Substitutions in a minibinder against Thermoplasma lipoate-protein ligase A subunit 2

Target sequence: MVLNYTMHMMYSKNWKAKKGLIRVTLDLDGNRIKDIHISGDFFMFPEDSINRLEDMLRGSSIEKINDIIRDFYNQGVITPGVEPEDFIQALRVI

Starting binder, 89 residues: GIIIKAITANGLDLTLYAEEDHDEGSLTVRVREKGSDEDKYTMMAIPKNKKLYVFKRSNGKQKIKVIPASENVTLDDKLKAIADFLETL

Computed backbone of the complex, before any changes:
Amino acid sequence: MVLNYTMHMMYSKNWKAKKGLIRVTLDLDGNRIKDIHISGDFFMFPEDSINRLEDMLRGSSIEKINDIIRDFYNQGVITPGVEPEDFIQALRVI
Amino acid sequence: GIIIKAITANGLDLTLYAEEDHDEGSLTVRVREKGSDEDKYTMMAIPKNKKLYVFKRSNGKQKIKVIPASENVTLDDKLKAIADFLETL
Repeated sequence: MVLNYTMHMMYSKNWKAKKGLIRVTLDLDGNRIKDIHISGDFFMFPEDSINRLEDMLRGSSIEKINDIIRDFYNQGVITPGVEPEDFIQALRVI
Repeated sequence: GIIIKAITANGLDLTLYAEEDHDEGSLTVRVREKGSDEDKYTMMAIPKNKKLYVFKRSNGKQKIKVIPASENVTLDDKLKAIADFLETL
């Protein structure tokens, strides 16, 4: 049997916003987001925006999360009852 | 408060449980079919930038309609938009 483990840090977090639930799964390599999945129960327009947020986060440093969320919302995304801070909190590793 | 309205849409007897958010200007609506103790849809109507965004969510999927709106979107406007969305196929 070959011991074939990928050494990575997996984080899952649920965050309750005023009008939604954000669920995040992060695959970290040190401070770098190797992969990410964002799901939950919230409204977002345009619909494909969540994929774009995941793409913006994938490959970035966790130190850049706040800047990335700010840039994401500057592009005109609408998330009723969910604030940028809710995504920041859902993505906080510590 | 909660606003409760009974309607018939697409042959279904529905009860709407609506709650206003005066700060956001939005209306959140839970839609329940007669005889059910579970929500069929969760909906929201929110005015922004002279448009009314109407969301309908069921089974992890959402649909959205965007309607032109004035600066003065009333509760009745939001309720009508919710009801109209429920009538569409």

The site comprises the target's K18 and K19, its stretch from G40 to F45, and its E47, I78, P80 and G81, nearly all in loops. Binder strands cover the nonpolar F43, F45, I78 and P80, while acidic binder residues meet the two lysines. All structures and binding effects here are computed, not measured. Each variant is compared with the reference, the best design so far, which is initially the starting binder.

(1) With D to K at position 21 and F to N at position 55, the binder's predicted hold is weaker. In the reference, D21 on strand 2 forms salt bridges with target K18 and K19, and F55 on strand 5 lies against target F43, F45 and P80. The variant cannot be placed reliably. Charge repulsion and lost aromatic packing are both plausible causes.

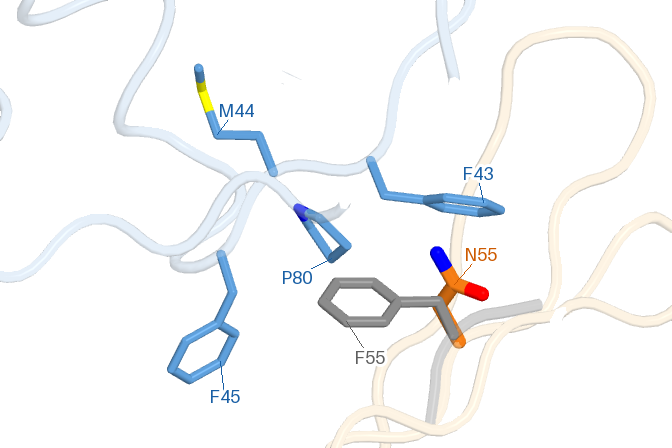
F to N at position 55, overlaid on the reference pose, with the old side chain gray, the new one orange, and target F43, M44, F45 and P80 blue. Each close-up shows one of several predicted models, with close polar atoms joined by dashes; the text follows the consensus of the predictions, so the two can differ.

(2) Introduced together, K to R at position 48 and I to L at position 64 are predicted to loosen binding. K48 on strand 4 originally touches target I78, and I64 on strand 6 meets target F45 and E47. Although both substitutions are conservative, no dependable complex emerges, and neither can be singled out.

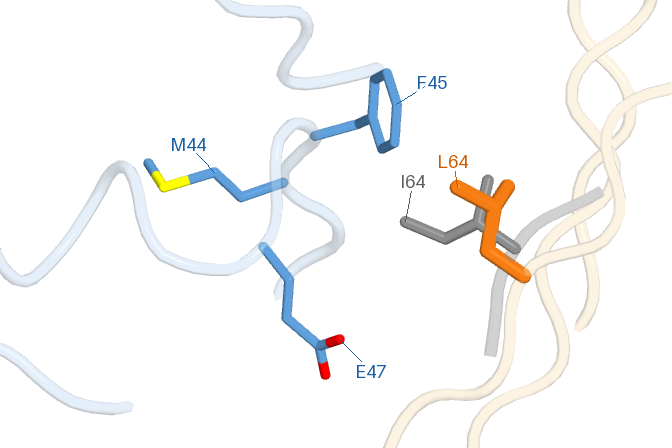
I to L at position 64, beside target M44, F45 and E47.

(3) For N to G at position 49 with I to A at position 64, the prediction is a roughly neutral change. Loop position 49 has no steady target contact in either form. A64 retains contact with target F45 and E47 and adds a backbone hydrogen bond to E47, while binder E24 loses its bond to the target G81 backbone. The reference is unchanged.

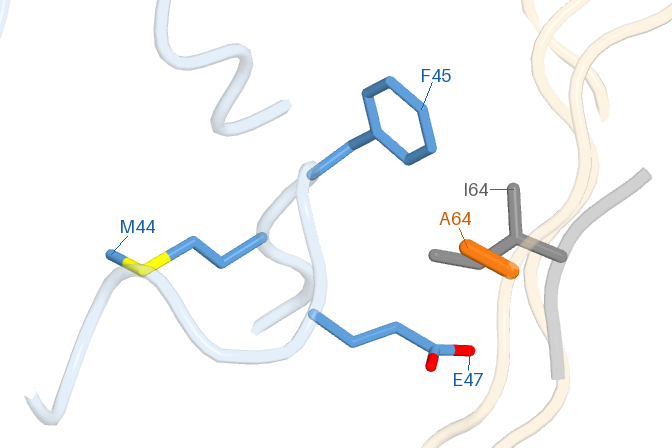
I to A at position 64, with target M44, F45 and E47.

(4) With D to Y at position 21, the modelled hold is weaker. Tyrosine cannot reproduce the aspartate's salt bridges to target K18 and K19, and the binding geometry becomes uncertain. Together with variant 1, this suggests that negative charge matters here.

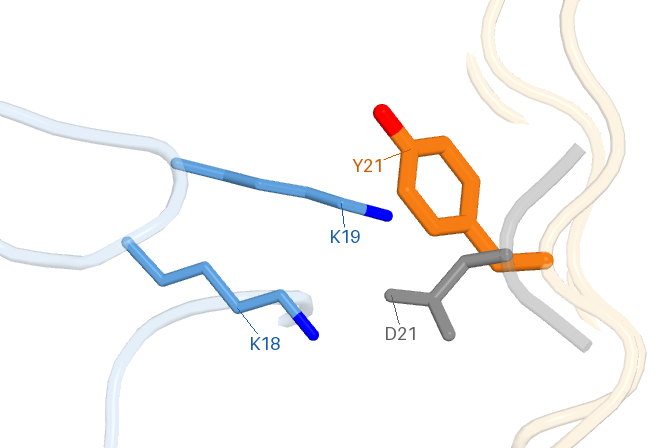
D to Y at position 21, near target K18 and K19.

(5) Built into the reference, D to E at position 13 loosens computed binding. D13, on strand 2, has no persistent target contact, and the variant has no reliable placement. The contacts do not explain this result.

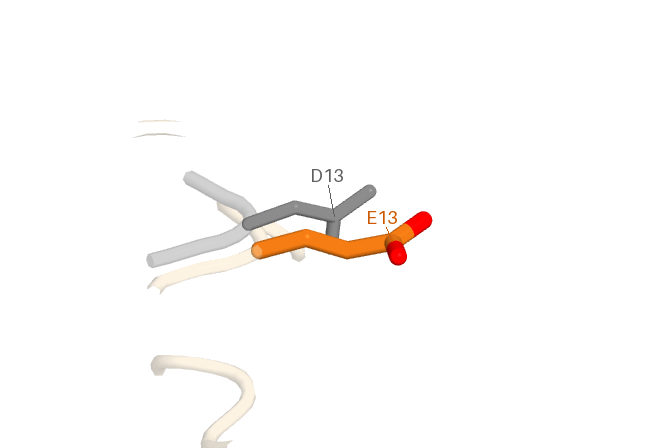
D to E at position 13, with no target residue near enough to draw.

(6) E to L at position 24 with T to E at position 42 is a predicted setback. Loop residue E24 originally pairs with target K19, touches P80 and bonds to the G81 backbone, while T42 on strand 4 rests on target F43. The new contacts are uncertain. Either removing the loop's polar contacts or placing a charge beside a phenyl ring could be responsible.

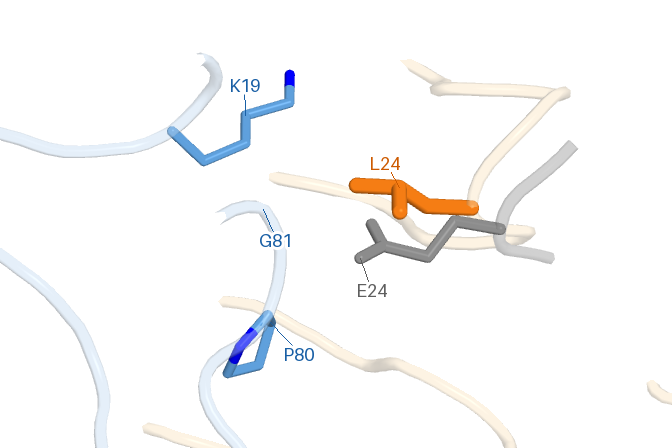
E to L at position 24, beside target K19, P80 and G81.

(7) With M to W at position 44, the hold is expected to be weaker. The binder's methionine, on strand 4, fits against target K19, F43 and P80, whereas the variant yields no convincing complex. A rigid indole may be too bulky for a space that suits a flexible chain.

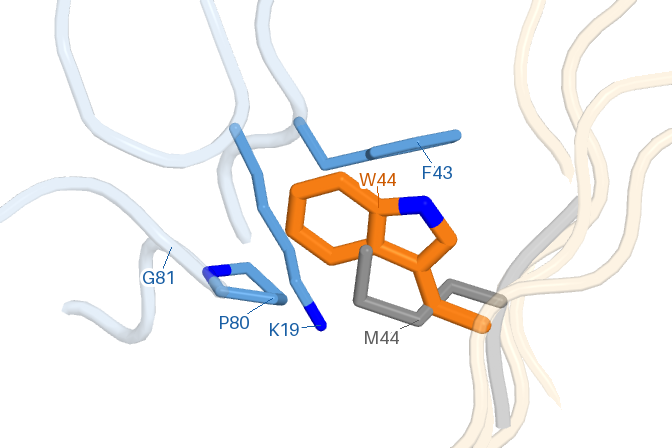
M to W at binder position 44, among target K19, F43, P80 and G81.

(8) Placed in the reference, Q to Y at position 62 roughly preserves predicted binding. This strand 6 residue keeps its hydrogen bond to the target M44 backbone and trades contact with target E47 for F43. Binder T42 loses target F43, and binder R57 loses its bond to target G40, so gains and losses may cancel. The substitution is not retained.

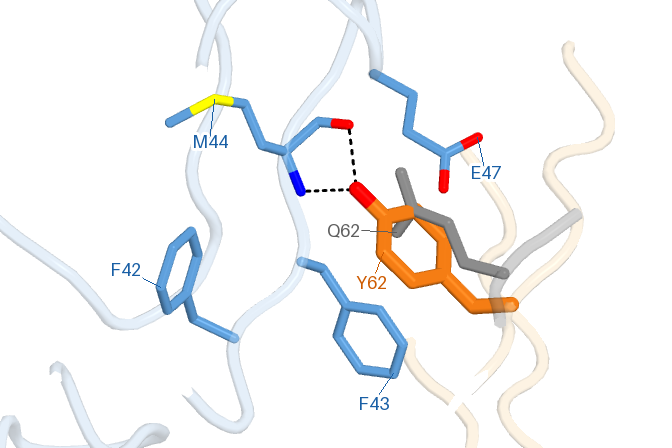
Q to Y at position 62, with target F42, F43, M44 and E47.

(9) For K to V at position 5 with K to A at position 56, the computed result is a setback. K5 on strand 1 has no steady target contact, and K56 on strand 5 only grazes target F43. The variant's placement is unresolved, and the contacts offer no explanation.

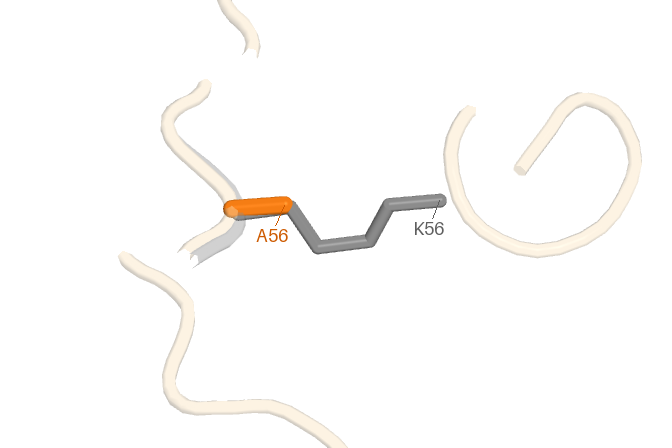
K to A at position 56, with no target residue within drawing range.

(10) With Y to V at position 53, the predicted hold is weaker. Y53 on strand 5 spans target F45 and I78. No trustworthy complex is obtained, but valine is probably too short to cover both nonpolar side chains.

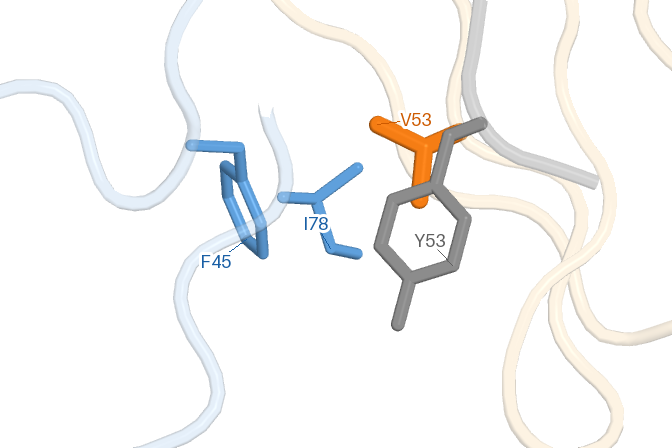
Y to V at position 53, beside target F45 and I78.

(11) Introduced alone, R to F at position 57 loosens modelled binding. R57 on strand 5 hydrogen-bonds to the target backbone at G40 and F42, pairs with target D41 and leans on target F43. The variant's arrangement is uncertain. Phenylalanine supplies neither charge nor side-chain hydrogen bonds, which likely accounts for the loss.

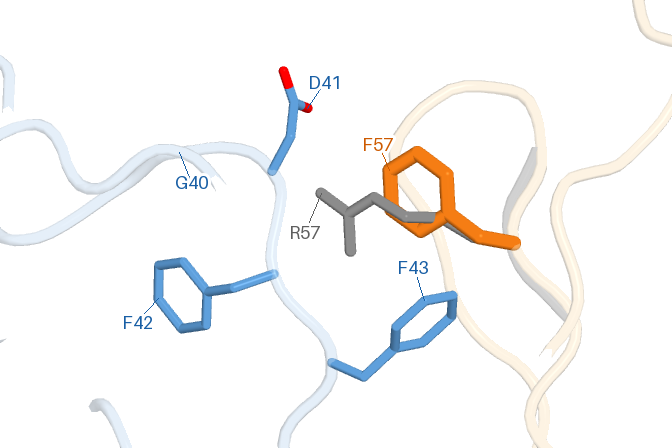
R to F at position 57, with target G40, D41, F42 and F43.

(12) I to A at position 64, on its own, is a predicted improvement. Alanine still touches target F45 and E47 and gains a backbone hydrogen bond to E47, perhaps because a small side chain lets the strand approach. Binder E24 exchanges its salt bridge to target K19 for packing, and binder S26 loses its hydrogen bond to that lysine. The glycine at position 49 may therefore have masked a benefit in variant 3. This variant becomes the reference.

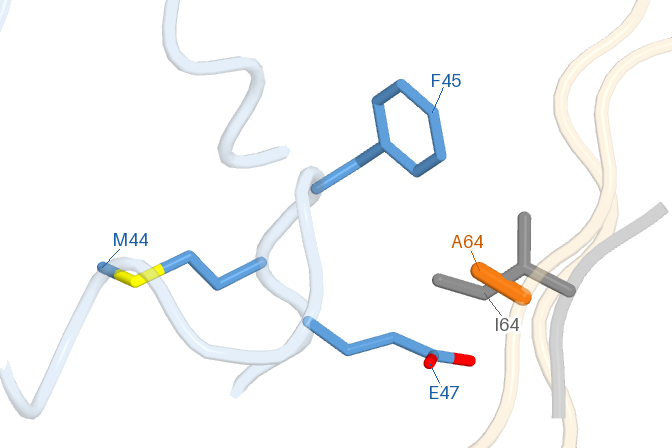
I to A at position 64, near target M44, F45 and E47.

(13) With I to Y at position 46, the computed hold is stronger. Isoleucine on strand 4 reaches only target P80, whereas tyrosine also reaches I78. The ring plausibly covers more of this nonpolar patch. Y46 joins A64 in the reference.

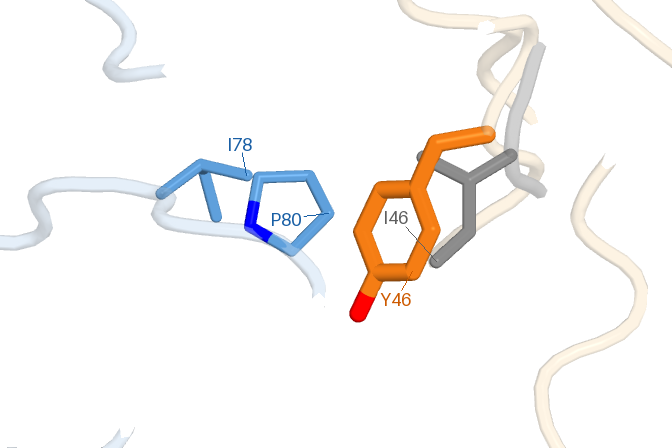
I to Y at position 46, beside target I78 and P80.

(14) Added to the reference, E to Y at position 20 and T to N at position 42 loosen predicted binding. Position 20 on strand 2 has no steady target contact before or after, while N42 only brushes target F43, on which threonine rests. Reduced packing may contribute, although the two substitutions are not separated.

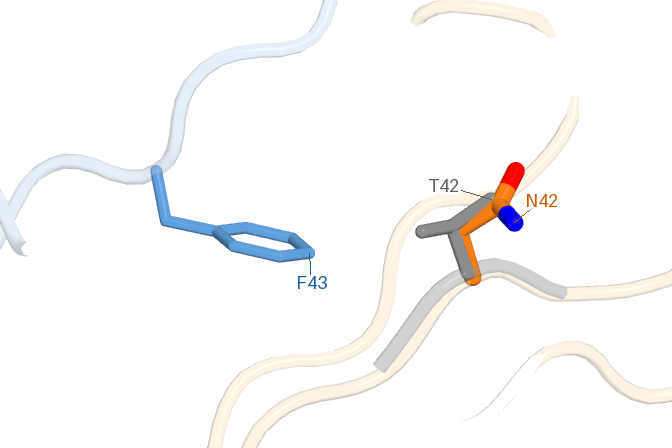
T to N at position 42, with target F43.

(15) K to V at position 5 with T to D at position 28 is a computed setback. Position 5 still lacks steady target contact. On strand 3, D28 turns a marginal contact with target K19 into a salt bridge, while binder E24 gains a bridge to target K18 and loses its bond to the G81 backbone. V5, shared with variant 9, may be at fault but is never tested alone.

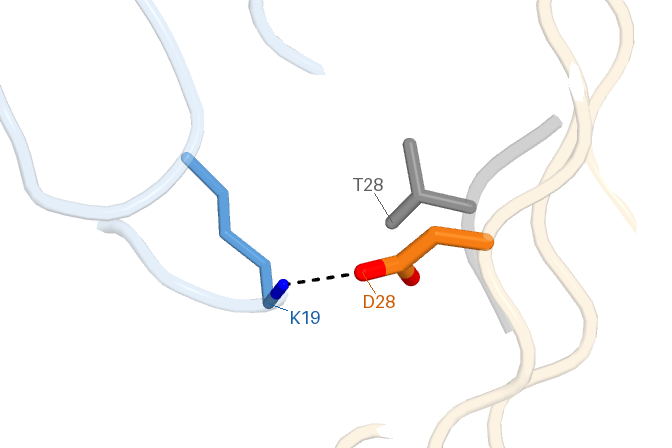
T to D at position 28, beside target K19.

(16) With A to H at position 64, the predicted hold is far weaker. Histidine touches target F45 and E47 and hydrogen-bonds to E47, but alanine's backbone bond is gone. Binder E24 loses packing with target K19, and binder F55 with target M44, although binder R57 gains a salt bridge to target D41. The larger residue may hold the strand away, consistent with alanine outperforming isoleucine.

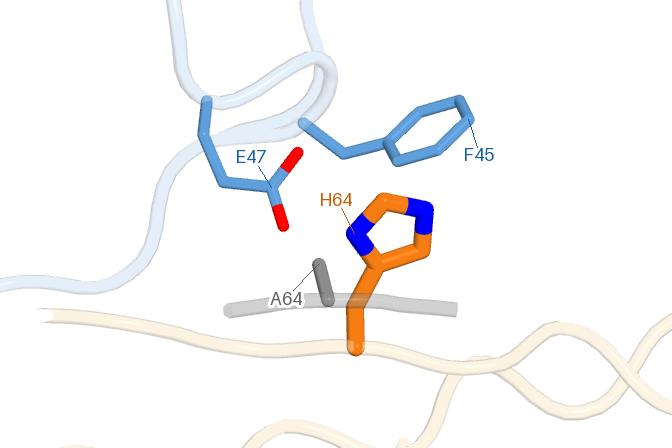
A to H at position 64, with target F45 and E47.

(17) Introduced together, E to L at position 24 and T to D at position 28 greatly tighten predicted binding. Leucine gives up glutamate's hydrogen bond to the target G81 backbone and lies against target K19, P80 and G81. D28 forms a salt bridge with target K19, which threonine scarcely reaches. The pair may divide the work between nonpolar packing and charge pairing. Each fares poorly with another partner (variants 6 and 15), and neither can be credited alone. Both are retained.

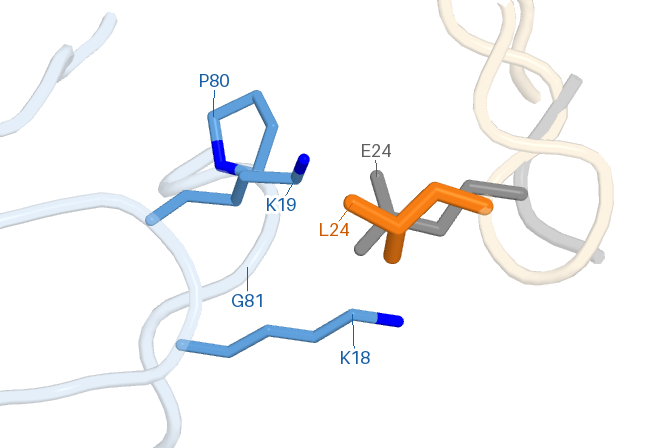
E to L at position 24, among target K18, K19, P80 and G81.

Variant 17 is the best design overall, carrying L24, D28, Y46 and A64. Its interface is modelled with confidence, and its predicted binding is far better than that of the starting binder.

Final sequence: GIIIKAITANGLDLTLYAEEDHDLGSLDVRVREKGSDEDKYTMMAYPKNKKLYVFKRSNGKQKAKVIPASENVTLDDKLKAIADFLETL

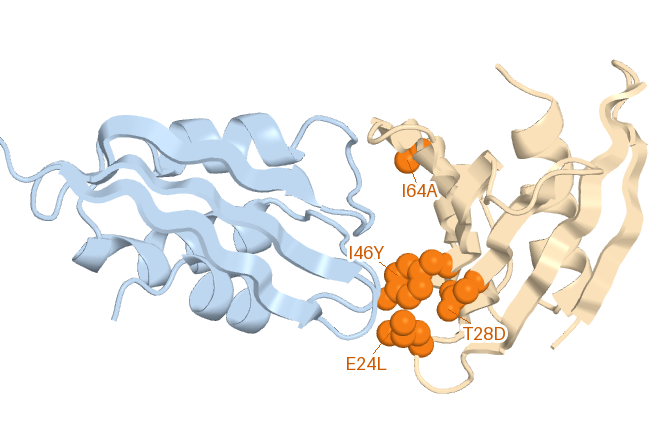
The final complex, with the target pale blue, the binder pale orange, and side chains that differ from the start as orange spheres.

The predictions favor a broad nonpolar face over target F43, F45, I78 and P80. The binder supplies it through a flexible M44 and aromatic Y46, Y53 and F55, flanked by K48 and V66. Near the target's lysines, they favor an acidic D21 and the combination of acidic D28 with nonpolar L24. Hydrogen bonds complete the interface: binder R57 and Q62 engage the target backbone, with tyrosine tolerated at position 62, and a small A64 appears to permit a backbone bond to target E47.

On the binder, the predictions argue against removing the charge at position 21, replacing R57 with a nonpolar ring, shortening Y53, or adding bulk at positions 44 and 64. Positions without target contacts also call for care, since even a conservative substitution at position 13 weakens predicted binding.